Researcher: A pair of neighbouring tyrosines marks the helical site on this target, a histone acetyltransferase from Rhabditida.

The target sequence is MTFDIVGSLPTPDPPALSKPWHQSVNKDLRNHIVGKIVKEIFPSIDSAAMQDQRIKDLILYARKVEKERFETASDKEEYYYLLAEHIYKIRKYLQEKKNRRLEQSQRSGDDPSLPSL

The starting minibinder, our first template, is SKEDLIVEVLTAVILKNPNMSPRKYRRMARMLFELLRDEEEFTEEEEERIVRRIVRRAMREARRIRRRRRRNNQ

This is the structural model for those sequences.
Amino acid sequence: MTFDIVGSLPTPDPPALSKPWHQSVNKDLRNHIVGKIVKEIFPSIDSAAMQDQRIKDLILYARKVEKERFETASDKEEYYYLLAEHIYKIRKYLQEKKNRRLEQSQRSGDDPSLPSL
Amino acid sequence: SKEDLIVEVLTAVILKNPNMSPRKYRRMARMLFELLRDEEEFTEEEEERIVRRIVRRAMREARRIRRRRRRNNQ
């Protein structure tokens, strides 16, 4: 069962300064992107998770990331590639964090005395 | 279409970042595809085929634009 987080998101805030290219990116697309950022970090999100303050903070983070790029990008192409770049950085960071935990666990299991760092 | 938009975006990236490696173009194309695609699921094979097509299209378009700019400068 797949939870649709996009349907739970409020309408995005308007930009502080409107740019002509903003007309080609509707609010549904902006919320779609926010949902993609959230699912990159927490792919198993469900309706129960929406009650968790950590998930509320994640949504606020994702919205801030999207809004900053919407406001600062010079055109729609820059907006999309800046967001794609940010999601790539999140994914890389999470994979590196996962790899460090696996390495630490393997060292602890292989050498009970004192593993090398 | 969503693929056309991704090709347009990646073309702009290639033109603005001539020192970016082809491996980074593929990574960017994959991230753009995942960002912009609908909720439809794709197999890894389908996704890789689409990503390769996107990169090929964007590189071809970037070469076309560069050739036009050289011609206009002569």

Modeller: All structures here are computed, and every effect is a prediction about the interface rather than a measurement.

Researcher: What is the predicted binding consequence of E34Q, in the binder's second helix?

Modeller: None. The salt bridge to target R91 becomes a hydrogen bond, and the backbone bond to target K36 remains. The charge seems dispensable, but the template keeps E34.

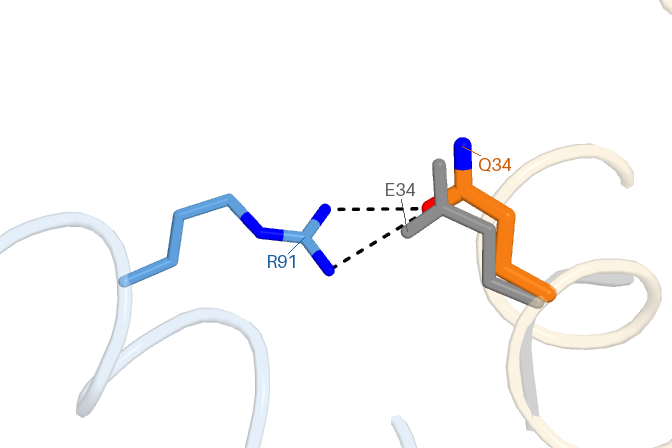
E34Q beside target R91, with the old side chain gray, the new one orange and the target blue. Dashes in these pictures mark polar contacts in a single prediction; a bond that most other predictions lack is treated as absent in the text.

Researcher: Does R37Q, in the loop after that helix, make a better binder?

Modeller: Yes, it is predicted to. Arginine bonds through its backbone to target H32 but puts a positive charge near target K36. Glutamine only grazes both, while binder M31 gains target I87. Relief of repulsion probably helps, and this becomes the template.

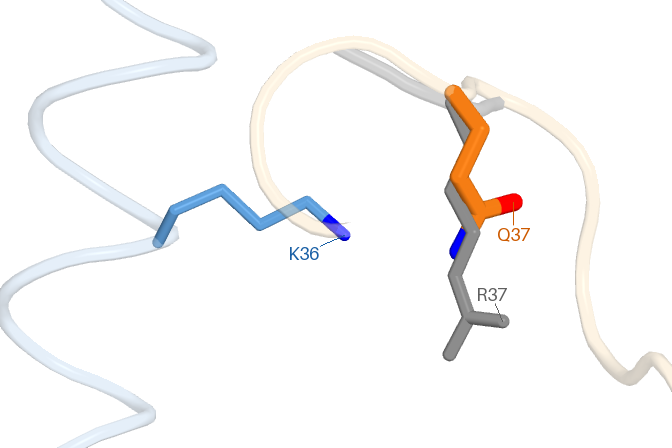
R37Q near target K36.

Researcher: Will E34P let the binder engage the target more strongly?

Modeller: No, far less strongly, the prediction says. Glutamate's bonds to target K36 and R91 give way to no reliable pose at all. Proline lacks a backbone amide hydrogen and probably distorts the helix.

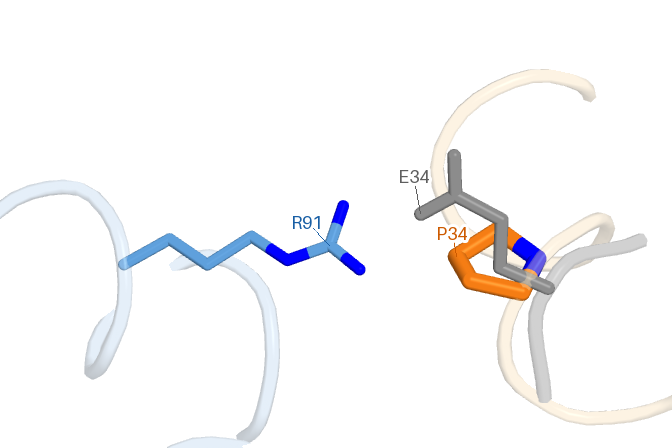
E34P with target R91.

Researcher: What happens to affinity with L5F+E8T+A12Y, in the first helix?

Modeller: Predicted affinity falls. F5 adds target K76 to leucine's contact with target Y80, and T8 rests on target E77 without glutamate's repulsion. But Y12 gives up alanine's packing on E77, and binder L35 trades target A84 for K36. No single mutation can be blamed.

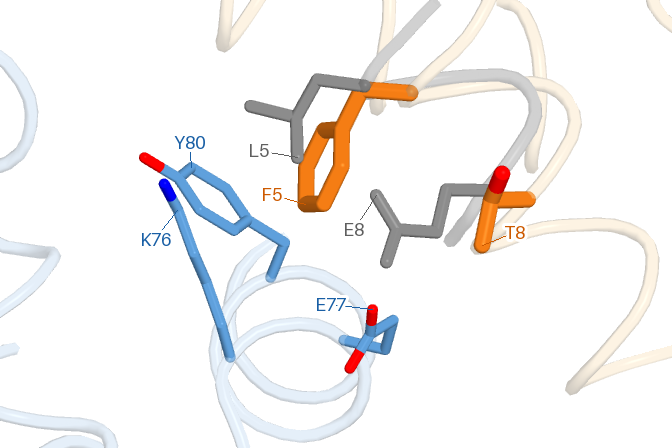
L5F and E8T with target K76, E77 and Y80.

Researcher: How does R27Q, in the second helix, rank against the template?

Modeller: Below it in predicted binding. Glutamine lies against target Y88 as arginine does and even adds a hydrogen bond, so the contacts don't explain the drop.

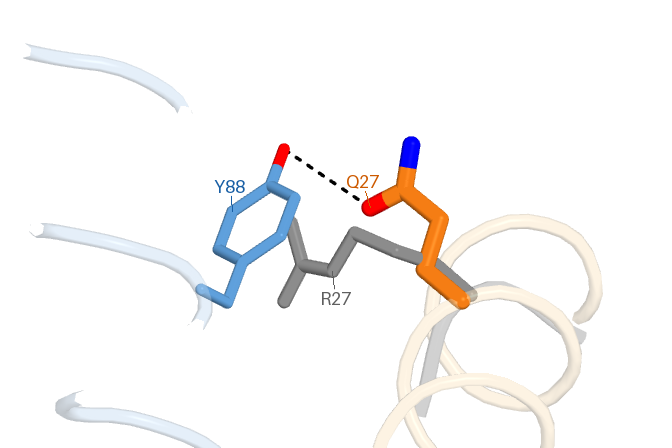
R27Q beside target Y88.

Researcher: How would you sum up the effect of L35R, further along that helix?

Modeller: A large predicted decline. Leucine nestles against target I33 and A84, with a backbone bond to target H32, whereas the arginine design has no dependable placement. This greasy patch probably cannot accommodate a charge.

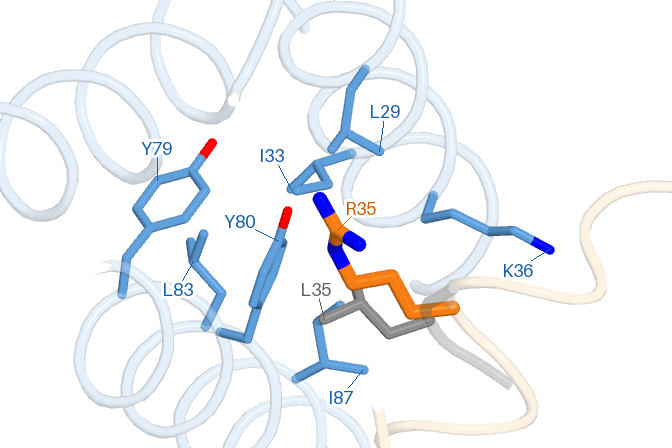
L35R laid onto the template's pose, among target L29, I33, K36, Y79, Y80, L83 and I87.

Researcher: Is the binder better with L36F, at the end of the second helix?

Modeller: Yes, by prediction. Both side chains pack on target Y80, and binder L35 shifts from target A84 to K36. A phenyl ring may fit the tyrosine more snugly, though the contacts alone don't show why. F36 joins the template.

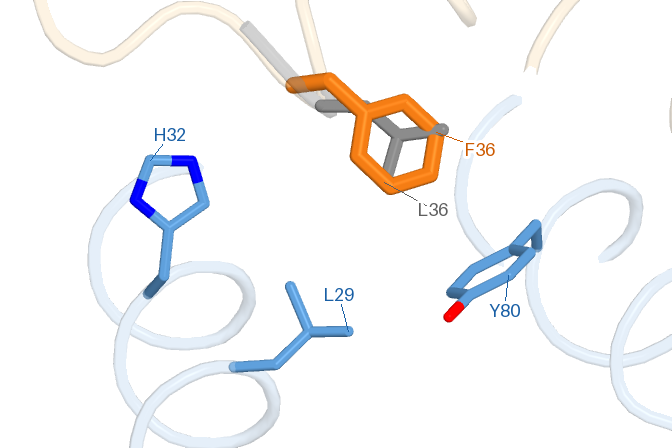
L36F with target L29, H32 and Y80.

Researcher: Will E8Q+V9T+M28K, spanning both helices, strengthen engagement?

Modeller: Yes, it is expected to. Q8 removes a negative charge near target E77, and T9 keeps valine's contact with E77 while exchanging target Y80 for Y81. Methionine 28 lies against target Y81, A84 and E85, whereas lysine packs on and hydrogen-bonds to Y81 and forms a salt bridge with E85.

Elsewhere, binder L35 gains target Y80 as binder L5 loses it, binder M31 swaps target I87 and R91 for E85, and the binder's F36 backbone bonds to target H32. Better charge matching is plausible, but the mutations share the credit and enter the template together.

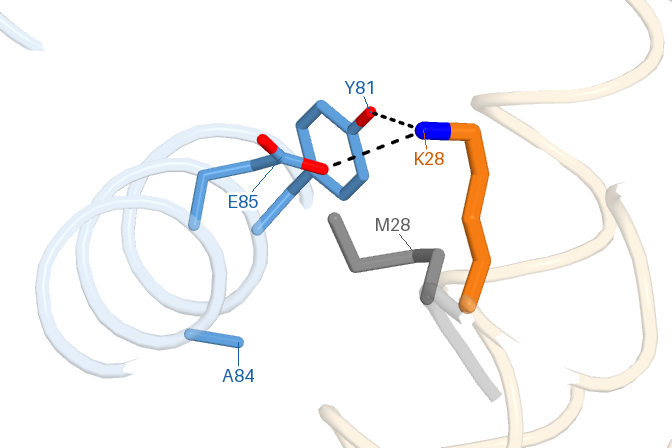
M28K with target Y81, A84 and E85.

Researcher: What does F36W do to affinity?

Modeller: Modelled affinity falls sharply. Tryptophan keeps phenylalanine's packing on target L29 and Y80, and touches target H32 but loses the backbone bond to it. Binder L32 leaves Y80, and binder K28 loses its salt bridge. The bigger ring may push the helix out of position.

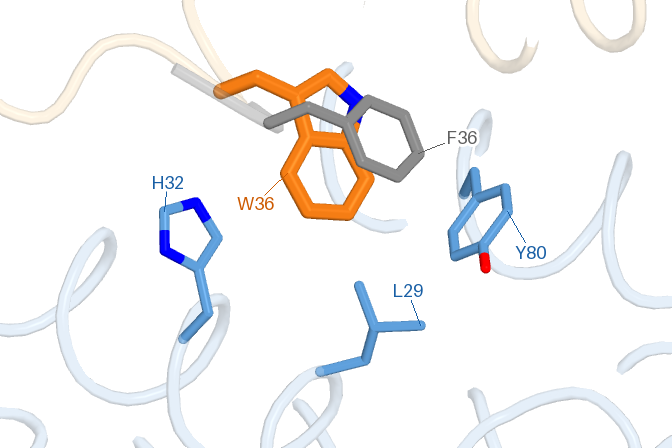
F36W with target L29, H32 and Y80.

Researcher: Where does V13W, in the first helix, rank?

Modeller: Far below the template in predicted binding. Valine sits against target Y81, which tryptophan scarcely reaches. Binder R27 and M31 also lose target Y88, and binder L32 loses target A84, suggesting that the bulk dislodges the second helix.

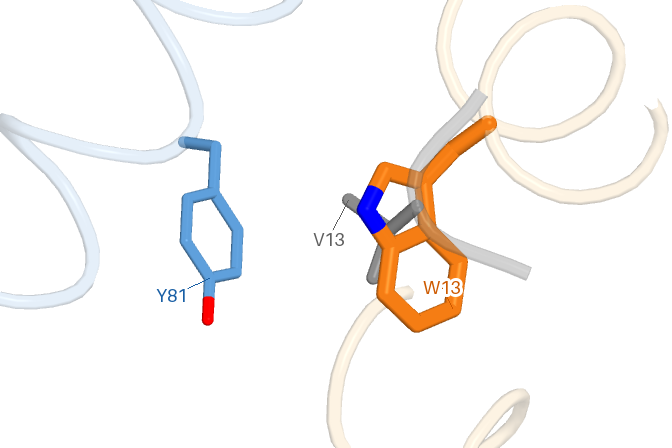
V13W beside target Y81.

Researcher: Briefly, what is the consequence of M31Y, in the second helix?

Modeller: A steep decline in computed binding. Methionine spans target A84, E85 and Y88, while tyrosine keeps only Y88. A rigid ring probably cannot follow the surface as that long, flexible chain does.

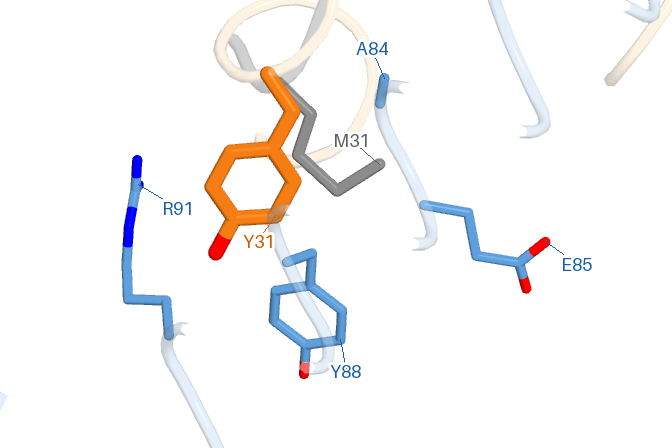
M31Y with target A84, E85, Y88 and R91.

Researcher: Does L32R+L35N+Q37T, in the second helix and following loop, improve the binder?

Modeller: No, it is predicted to be much worse, with no trustworthy pose. In the template, the leucines cover target I33, Y80 and A84, and the Q37 backbone bonds to target K36. Making both leucines polar probably removes the hydrophobic centre, though the mutations aren't separated.

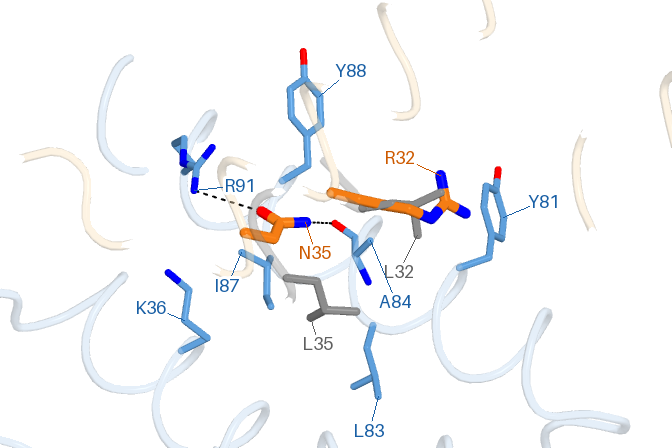
L35N and L32R with target K36, Y81, L83, A84, I87, Y88 and R91.

Researcher: Will F36Y make the binder hold on more strongly?

Modeller: No, far less strongly in the model. Tyrosine keeps target Y80 but loses target L29 and the backbone bond to target H32. Salt bridges from binder K28 to target E85 and binder E39 to target K39 also go. Even an added hydroxyl seems too bulky or polar here.

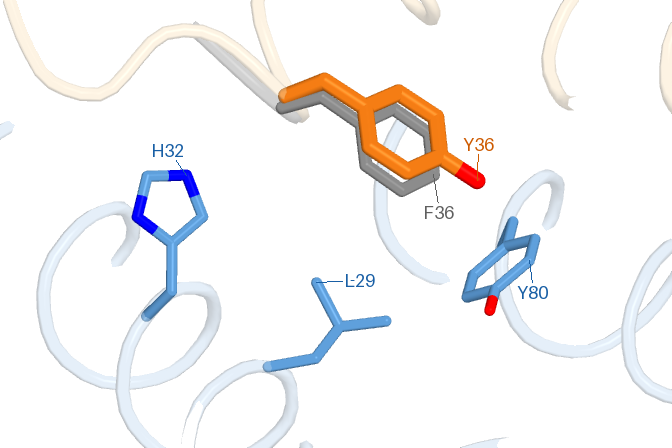
F36Y with target L29, H32 and Y80.

Researcher: What happens to affinity with R27M?

Modeller: Predicted affinity holds steady. Methionine packs on target Y88 as arginine does, although binder K28 loses its salt bridge. Given the glutamine result, a long aliphatic stretch may matter more than charge. The template keeps R27.

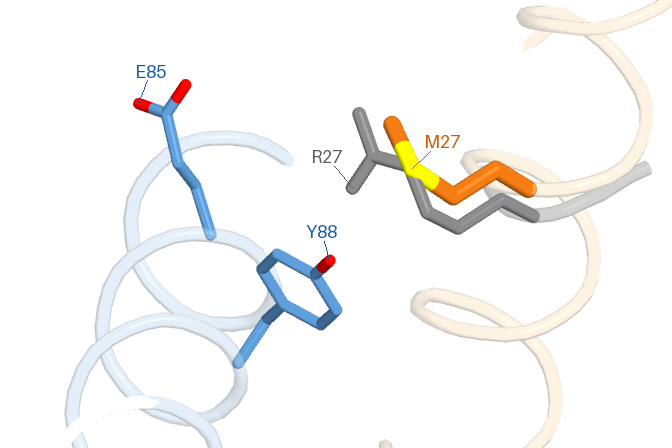
R27M with target E85 and Y88.

Researcher: How does R27K+L35F+E39F, in the second helix and loop, compare with the template?

Modeller: It ranks lower in predicted binding. F35 extends leucine's packing to target K36, L83 and I87, but K27 loses target Y88 and F39 loses the salt bridge to target K39. Binder L32 slips from target Y80 and A84 to Y81, and binder K28 loses target E85. These losses may outweigh the wider packing, so L35F alone remains an open question.

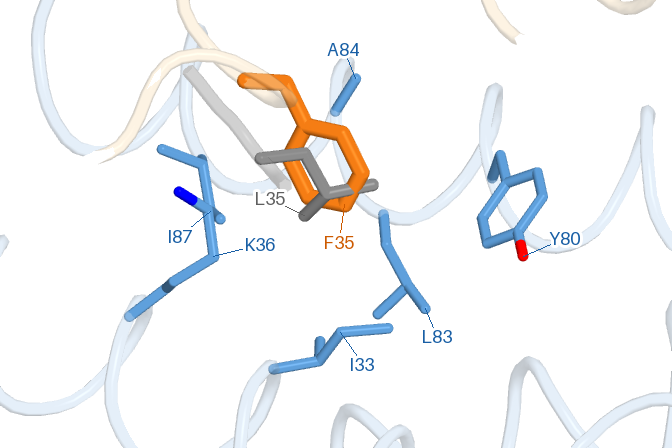
L35F among target I33, K36, Y80, L83, A84 and I87.

Researcher: What is the short verdict on M31L+E34D+L35Q, all in the second helix?

Modeller: A large expected decline in binding. L31 keeps target Y88 but loses A84 and E85, and the shorter D34 drops the salt bridge to target R91. Q35 exchanges packing on target Y80 for hydrogen bonds to the target backbone at Y80 and A84. Lost reach and added polarity could both contribute.

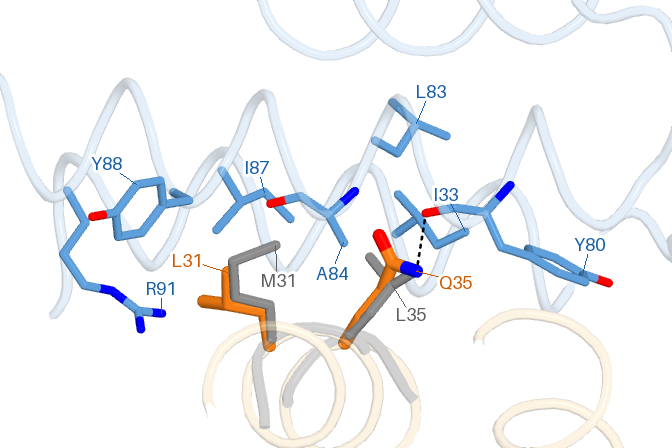
L35Q and M31L with target I33, Y80, L83, A84, I87, Y88 and R91.

Researcher: Does K28R give a better binder?

Modeller: No, a worse one by prediction. Arginine keeps lysine's packing and hydrogen bond with target Y81 but misses the salt bridge to target E85. Lysine's geometry may fit better, although R27M loses that bridge without an overall penalty, so it may not be the whole explanation.

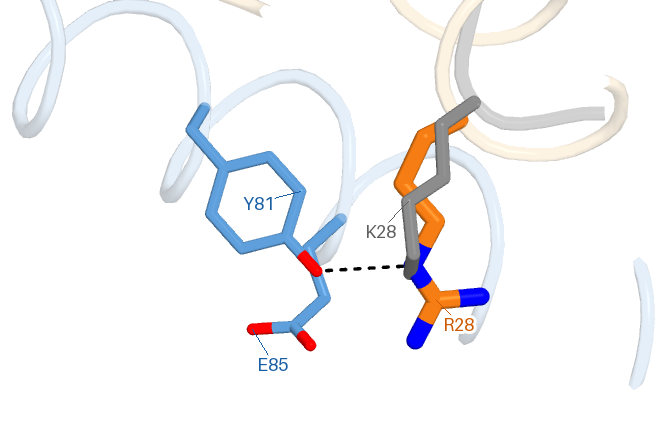
K28R with target Y81 and E85.

Researcher: Will Q8N+K16H+L32K, across both helices, tighten binding?

Modeller: No, predicted binding is far weaker, and no pose is credible. In the template, Q8 just brushes target K76 and E77, and K16 brushes target D75, whereas L32 packs on target Y80 and A84. Placing a charge there is the likeliest cause, though it isn't isolated.

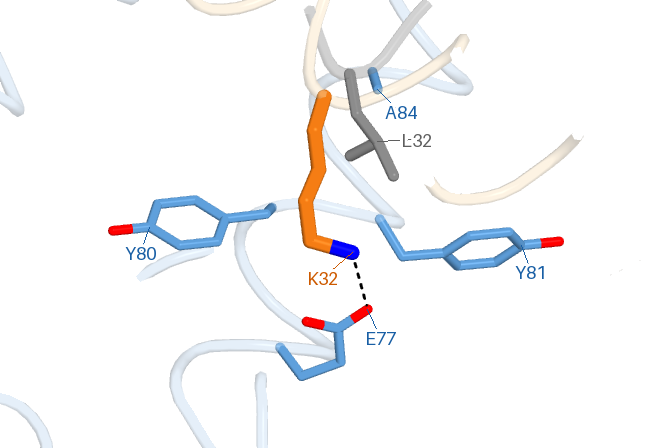
L32K with target E77, Y80, Y81 and A84.

Researcher: Which design comes out best overall?

Modeller: The one carrying E8Q+V9T+M28K+L36F+R37Q. It ranks far above the start in predicted binding, with a confidently modelled interface.

Its sequence is SKEDLIVQTLTAVILKNPNMSPRKYRRKARMLFELFQDEEEFTEEEEERIVRRIVRRAMREARRIRRRRRRNNQ

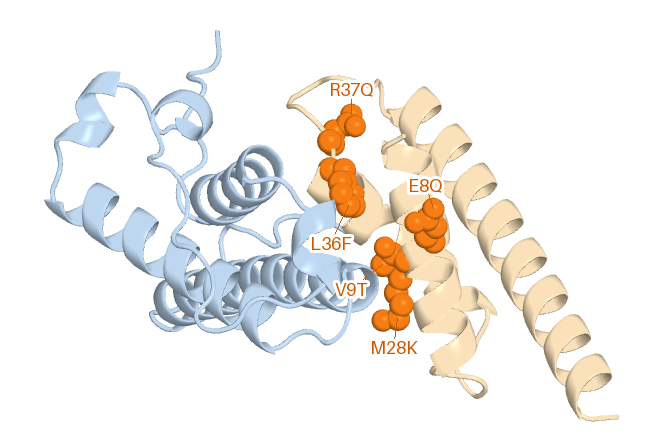
The final complex, with the target pale blue, the binder pale orange and side chains that differ from the start as orange spheres.

Researcher: So what does this target want from a binder?

Modeller: The predictions favor a closely fitted hydrophobic face on the second helix. Binder M31 lies across target A84, E85 and Y88, binder L32 and L35 cover target Y80 and A84, and binder F36 meets target L29 and Y80. On the first helix, compact side chains at 9, 12 and 13 rest against target E77 and Y81.

Around that core, they favor arginine or methionine at binder 27 against target Y88, lysine at 28 by target Y81 and E85, and glutamate or glutamine at 34 for target R91. Neutral glutamine suits binder 37 near target K36, and possibly binder 8 near target E77.

They disfavor proline at binder 34, tryptophan at 13, tyrosine at 31, and either tyrosine or tryptophan at 36. Every design with a charged or polar side chain at binder 32 or 35 also fares far worse, though only L35R shows this on its own.